Biochemist: The target is a MobA-like NTP transferase domain-containing protein from Micromonospora.

Target sequence: MAADRPGRSRPTLTVIVPCAGVQRRFDAPYPKELHRINHAESIIDHALAPVRDFAARRDASVRLVVVIRAHKADTVAYLARYADVLDTVFVYQADRHGPDLSGAVTAALPLCTGPTAVVLPDQVVTDDVLAQRFAEAYDLLARHPYAVLAATIHDPVRLANDGALRLRGRGPVRVVEHAAEKPADPSGFNAAWATVFAAAAHRDGLPGIMTGAGATALVDSPAILVDGFHNVNRVDDL

Starting minibinder: MIREVIERLRRSKNKDLREIAIIVEALARALRGDPNATAELVEYDGRLVVVRRYDDEGRLRFVVVVDVELLRR

The predicted pose of the binder on its target:
Amino acid sequence: MAADRPGRSRPTLTVIVPCAGVQRRFDAPYPKELHRINHAESIIDHALAPVRDFAARRDASVRLVVVIRAHKADTVAYLARYADVLDTVFVYQADRHGPDLSGAVTAALPLCTGPTAVVLPDQVVTDDVLAQRFAEAYDLLARHPYAVLAATIHDPVRLANDGALRLRGRGPVRVVEHAAEKPADPSGFNAAWATVFAAAAHRDGLPGIMTGAGATALVDSPAILVDGFHNVNRVDDL
Amino acid sequence: MIREVIERLRRSKNKDLREIAIIVEALARALRGDPNATAELVEYDGRLVVVRRYDDEGRLRFVVVVDVELLRR
Repeated sequence: MAADRPGRSRPTLTVIVPCAGVQRRFDAPYPKELHRINHAESIIDHALAPVRDFAARRDASVRLVVVIRAHKADTVAYLARYADVLDTVFVYQADRHGPDLSGAVTAALPLCTGPTAVVLPDQVVTDDVLAQRFAEAYDLLARHPYAVLAATIHDPVRLANDGALRLRGRGPVRVVEHAAEKPADPSGFNAAWATVFAAAAHRDGLPGIMTGAGATALVDSPAILVDGFHNVNRVDDL
Repeated sequence: MIREVIERLRRSKNKDLREIAIIVEALARALRGDPNATAELVEYDGRLVVVRRYDDEGRLRFVVVVDVELLRR
């Protein structure tokens, strides 16, 4: 019966947070993104920090579309702490969407409006000015279908397990020359993406980017370098 | 109210709705005592909204959304 208020504006940015994945290697009785880094913060707080900074610094409406299943109920409850800061929507990832990252992004798309980013909830990104890097990538969407935050990575084991990129150019903003999701042969790659941004007109390409077949959509995109990142896969990765 | 929504979801023959009941229950515990938090089954942009929270200005800030297709199968 109660309807949404008239005049609700579209968000400046939608952020997809794919939380529905199975944590096979994280041996703990709680969701890995809720592992405490210190007395005040869990890993997911670090992952969302640039999103909160973007909303605050730009006085912008940011929608989180958090993709979940029942085993992540504690993460849903945890994110209630952001209820006054970010517009948060939880979406259930049903079997018809598929069980992987691409399926999570697919489940979120109907709730996405405007420019859209995929932010991984188990990821720790290192950069002294991460909030600035995030905002710069967003701003590049005015002129580009996609933009990424990326780190240079030369370790072939890392590249075989990440969204691998070959970046060309010099300086803090590079160009994606080649992209592959978890390439069997990591030679020829020198980076990996941490965060993918899509312009409003191109967000439907995001699920494909999360697969090996669609990763080439990133070719020619600007890549803004961050100092590094890792995804927490085991308790001892902390 | 939130308890009633949880019980309706728990009784569903659809396993996904029963899983959603677990999620709504966890959120209800986190929002216990919040006067701005409600739960109801209403259509929102072609979807079912099961838990809603409004800020002091009456804007919808926190919601759990169920795909309407889940209710039909």

Structural biologist: Every structure here, and every gain, loss or neutral result, is computed rather than measured.

Biochemist: The first trial is I20T, in the binder's second helix. What happens?

Structural biologist: Predicted affinity decreases. I20 rests against the target's Y92, whereas threonine hardly reaches it. The aromatic ring probably favors the larger, nonpolar neighbor.

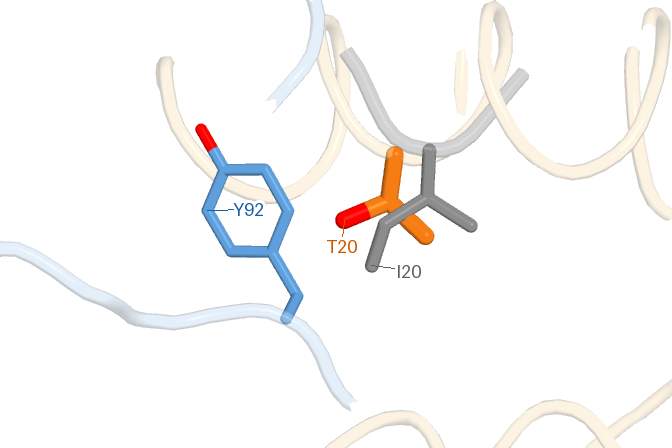
I20T beside Y92, with the old side chain gray, the new one orange and target residues blue. Throughout, dashed lines are the polar contacts of just the one model drawn; the discussion ignores those that don't recur across predictions.

Biochemist: What about L27E, further along that helix?

Structural biologist: The modelled interface deteriorates. Both residues lie against the target's V76, but glutamate brings a charge to a nonpolar contact, which is likely costly. Binder R61 gains contact with target A83, while binder K15, I22 and R47 lose theirs.

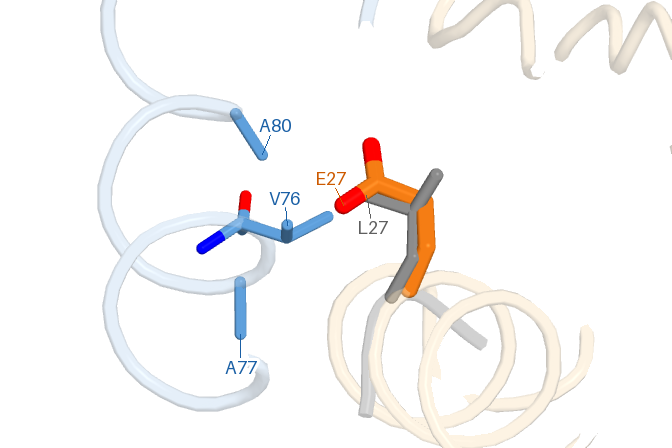
L27E with target residues V76, A77 and A80.

Biochemist: And R3E/D34R, in the first helix and a loop?

Structural biologist: The predicted effect is positive, and the pair is carried forward. Position 3 has no lasting target contact either way. D34 had none either, but R34 forms a salt bridge with the target's acidic D84. Binder Y44 and D45 also engage target R5. The charge pairing may help, but neither change is tested alone.

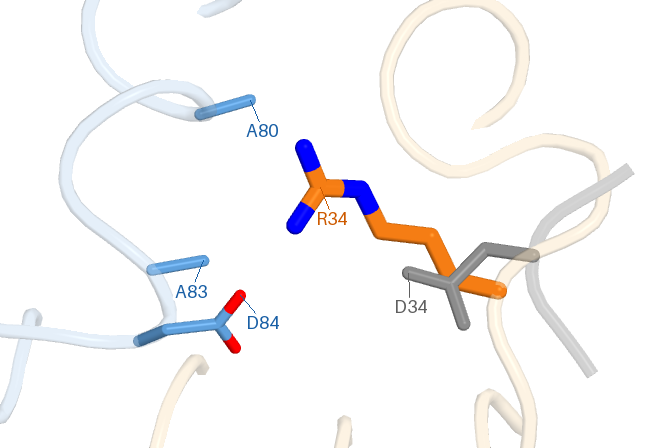
D34R with target residues A80, A83 and D84.

Biochemist: How does R53M, in the second strand, compare with that?

Structural biologist: The modelled interface improves, making this the best design so far. Methionine gives up R53's salt bridge with target D84 and makes no stable contact, but the binder shifts. Its R61 now pairs with D84, V65 adds backbone hydrogen bonding with target Y92, and I23 reaches target A73. Contacts with target R69, A77 and P110 go. The benefit plausibly comes from this repositioning.

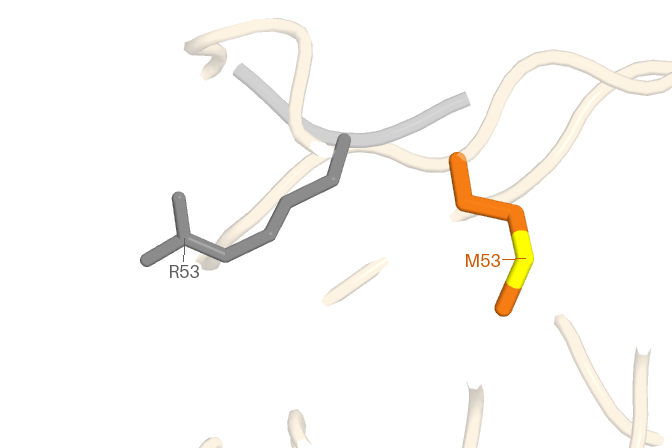
R53M, with the old binder laid onto the new pose and no target residue close enough to draw.

Biochemist: What does A30R do in the second helix?

Structural biologist: Predicted affinity is essentially unchanged, so alanine stays. A30 only grazes the target's A80, while arginine lies against it and hydrogen-bonds to the backbone of target A77. Extra contacts need not bring a net gain.

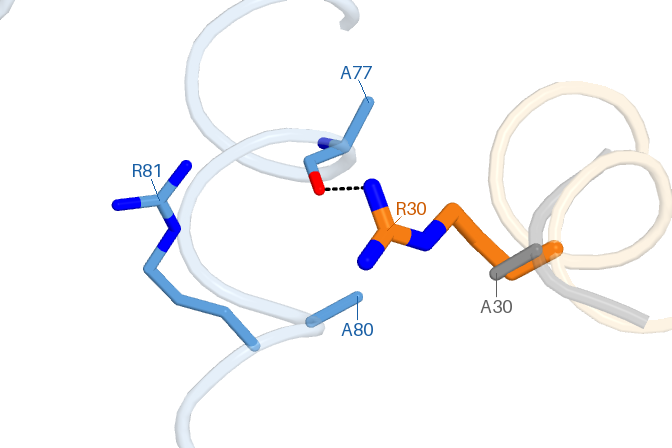
A30R with target residues A77, A80 and R81.

Biochemist: And D16V, in the same helix?

Structural biologist: Here the predicted effect is negative. D16 both touches the target's Y92 and hydrogen-bonds to it, and valine keeps only the touch. Binder K15 also loses its salt bridge with target D95, and binder D67 its backbone hydrogen bond to target R96. Aspartate's polar group seems to help organize this region.

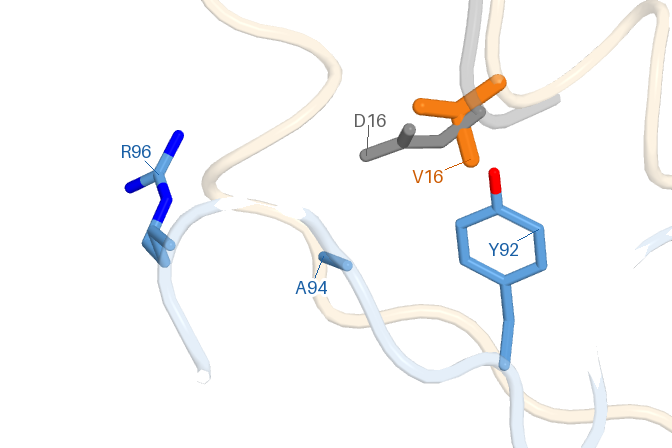
D16V with target residues Y92, A94 and R96.

Biochemist: What comes of E69Q, in the loop after the third strand?

Structural biologist: The predicted effect is neutral, and it is not kept. E69 merely brushes the target's R96, and glutamine has no persistent contact, so this negative charge appears dispensable.

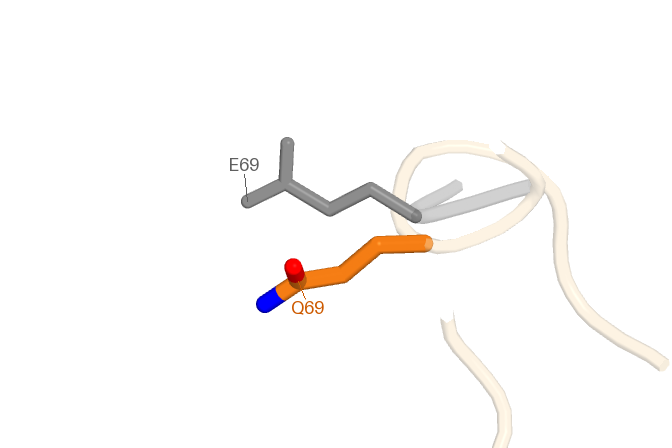
E69Q, with no target residue near enough to show.

Biochemist: How about I23V/D67E, in the second helix and third strand?

Structural biologist: The modelled interface holds about level, so neither is adopted. I23 contacts the target's I68, A70, A73 and V76, while the shorter valine keeps only I68 and V76. E67 preserves D67's salt bridge and backbone hydrogen bond to target R96 and adds packing against it. Both changes may be mild, or they may offset each other.

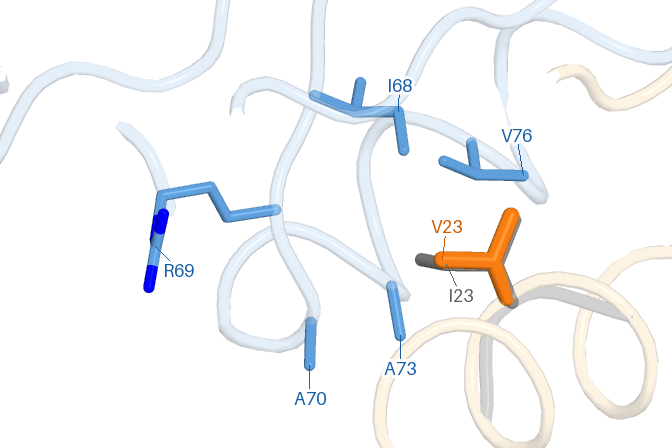
I23V with target residues I68, R69, A70, A73 and V76.

Biochemist: Back at position 16, what does D16F do?

Structural biologist: Predicted affinity decreases sharply. Phenylalanine touches the target's Y92 but cannot replace aspartate's hydrogen bond, and binder D67 loses both its links to target R96. As with valine, a nonpolar contact seems insufficient, and the ring's bulk may add to the cost.

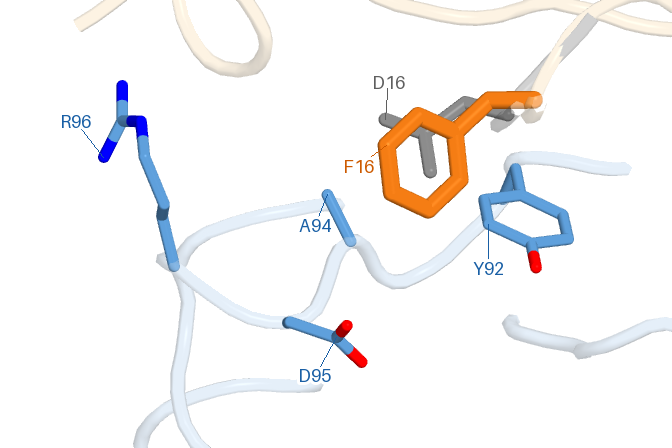
D16F with target residues Y92, A94, D95 and R96.

Biochemist: And R61E/E69R, in the third strand and the loop beyond?

Structural biologist: The predicted effect is strongly negative. R61's salt bridge with the target's D84 gives way to two neighboring acids. At binder position 69, a faint contact becomes an arginine close to the target's positive R96. Repulsion at either site could contribute, and this trial cannot separate them.

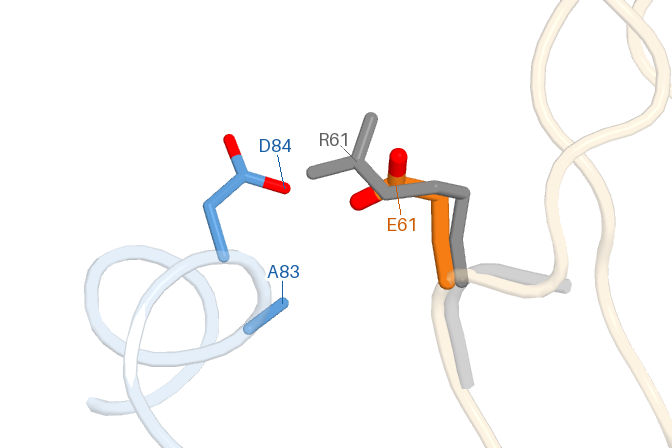
R61E with target residues A83 and D84.

Biochemist: What happens with I23E?

Structural biologist: The modelled interface deteriorates greatly. Glutamate keeps isoleucine's contacts with target I68 and V76 and hydrogen-bonds to the backbone of target K72, but loses A70 and A73. Binder I22 also leaves A70, and binder D67 loses its backbone hydrogen bond to target R96. Since the design containing V23 tolerates losing the two alanine contacts, a charge in this hydrophobic patch is the likelier problem.

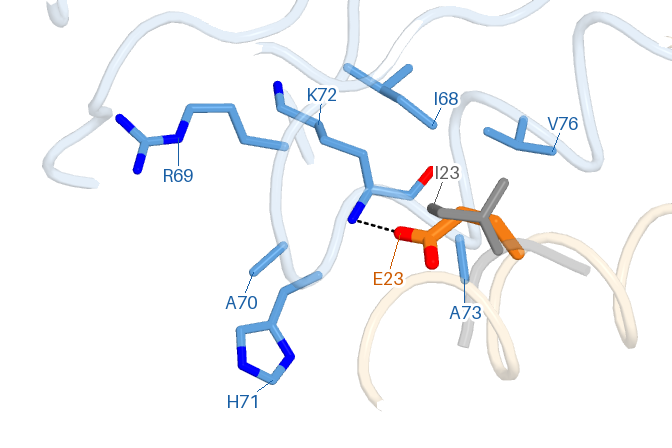
I23E among target residues I68, R69, A70, K72, A73 and V76.

Biochemist: What about R61Y?

Structural biologist: Predicted affinity decreases. Tyrosine lies against the target's A83 and D84, hydrogen-bonds to D84 and makes a backbone hydrogen bond with target R5, which binder L60 now touches too. These apparently do not make up for arginine's salt bridge with D84.

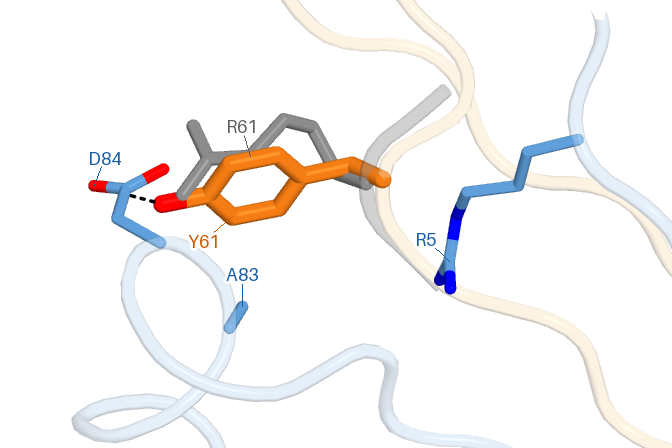
R61Y with target residues R5, A83 and D84.

Biochemist: And R52Y, in the second strand?

Structural biologist: Its predicted effect is negative. R52 hydrogen-bonds to the backbone of the target's R5, while tyrosine finds no steady partner. Arginine's long, flexible hydrogen-bond donor probably suits this N-terminal loop better.

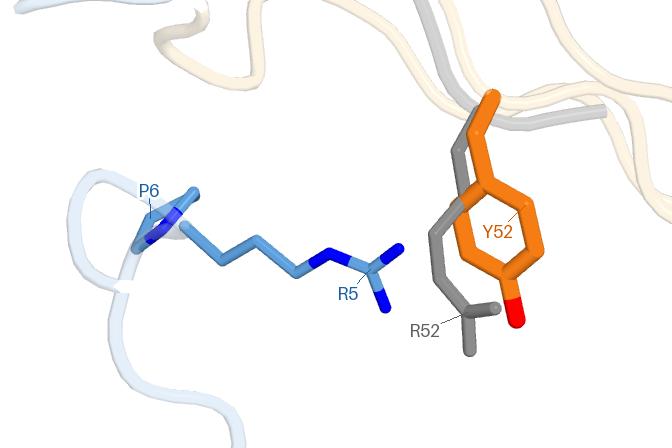
R52Y with target residues R5 and P6.

Biochemist: What does Y44P do, in a binder loop?

Structural biologist: Predicted affinity increases, and this becomes the best design so far. Y44 lay against the target's R5, whereas proline meets target A2. Binder V50 also reaches A2, and binder R52 hydrogen-bonds to the backbone of target A2 and D4. The compact proline may let the target's N-terminus settle along the binder.

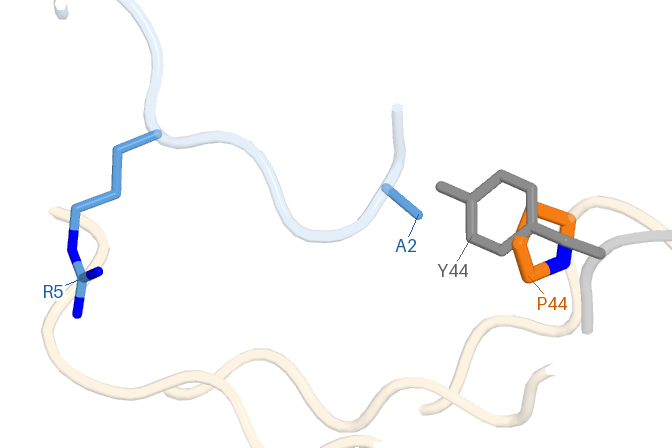
Y44P with target residues A2 and R5.

Biochemist: How does K15E, in the second helix, fare against that?

Structural biologist: Predicted affinity hardly moves, so lysine remains. K15 forms a salt bridge with the target's D95 but also sits near its positive R69, while glutamate has no regular contact. Losing an attraction and a repulsion together may cancel out.

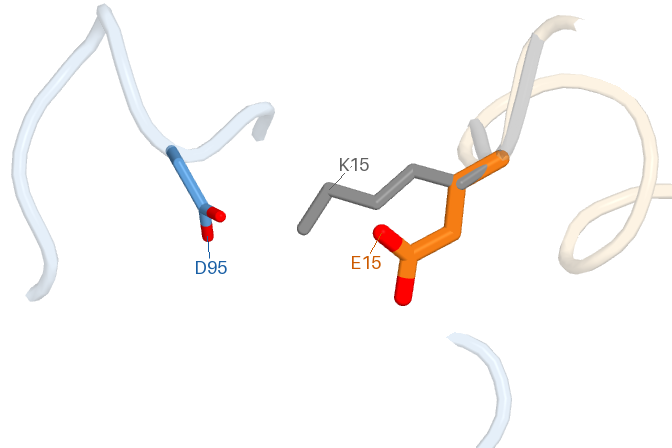
K15E with target residue D95.

Biochemist: And V68M, just past the third strand?

Structural biologist: The modelled interface is about as good as before, and valine stays. Both side chains only skim the target's R96. Binder D67 loses its salt bridge with R96, which suggests that this bridge alone is not decisive.

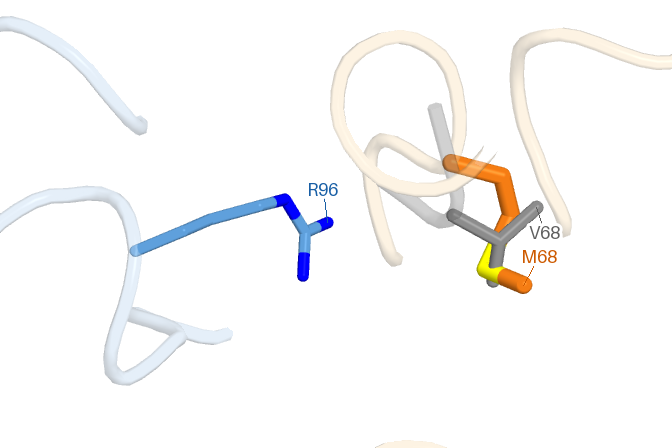
V68M with target residue R96.

Biochemist: What about L60A/R61V, where a loop enters the third strand?

Structural biologist: Predicted affinity decreases steeply. L60 packs against the target's R5, and R61 makes a backbone hydrogen bond to R5 and the salt bridge with target D84. The smaller replacements keep only glancing contacts with target R5, P6 and A83. The loss fits the other trials that remove R61, though L60A may share the responsibility.

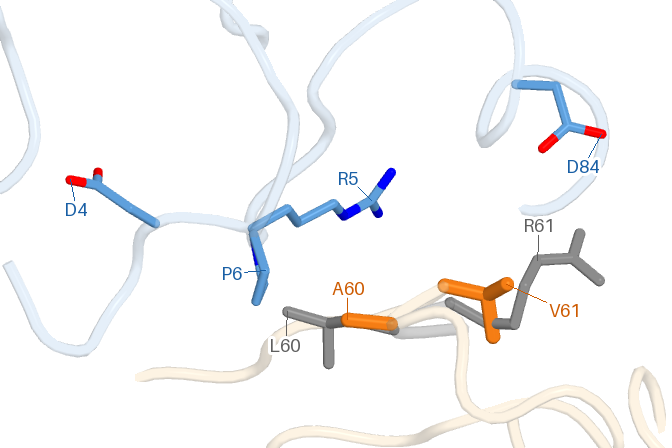
L60A/R61V with target residues D4, R5, P6 and D84.

Biochemist: Which design is best overall?

Structural biologist: The one carrying R3E/D34R/R53M/Y44P. Its predicted affinity is much higher than the starting design's, and its interface is modelled with confidence.

Final sequence: MIEEVIERLRRSKNKDLREIAIIVEALARALRGRPNATAELVEPDGRLVVVRMYDDEGRLRFVVVVDVELLRR

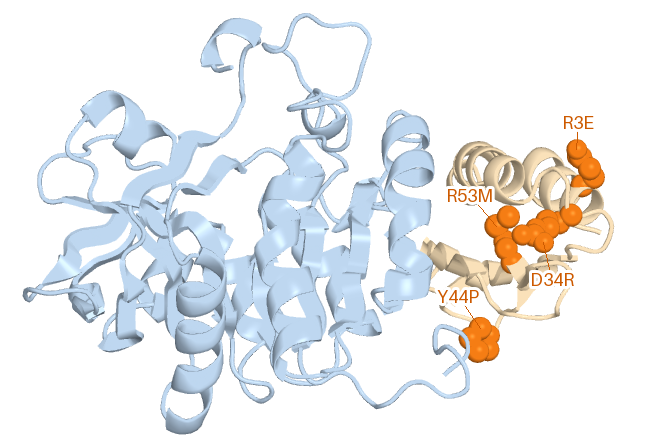
The final complex, with the target pale blue, the binder pale orange and side chains that differ from the start as orange spheres.

Biochemist: So what does this target want from a binder?

Structural biologist: The predictions favor a hydrophobic helix face beside a paired strand. Binder I20, I23 and L27 cover the target's Y92 and the patch around I68, A73 and V76. Binder V63 and V65 pair through their backbones with target F90 and Y92, while binder F62 rests on target A80 and A83, although no trial changes those three binder residues.

Around that core, the predictions favor aspartate at binder position 16 to hydrogen-bond with target Y92, and arginine at 61 to meet target D84. The target's N-terminus is best accommodated by proline at 44 and arginine at 52. Methionine is preferred to arginine at 53, apparently through the pose it allows, while positions 15, 30, 68 and 69 tolerate the single changes tried.

They disfavor acids at 23 or 27, a small polar residue at 20, nonpolar replacements at 16, and giving up the arginines at 52 and 61. Like charges facing target D84 or R96 also look best avoided, though those are only tested together.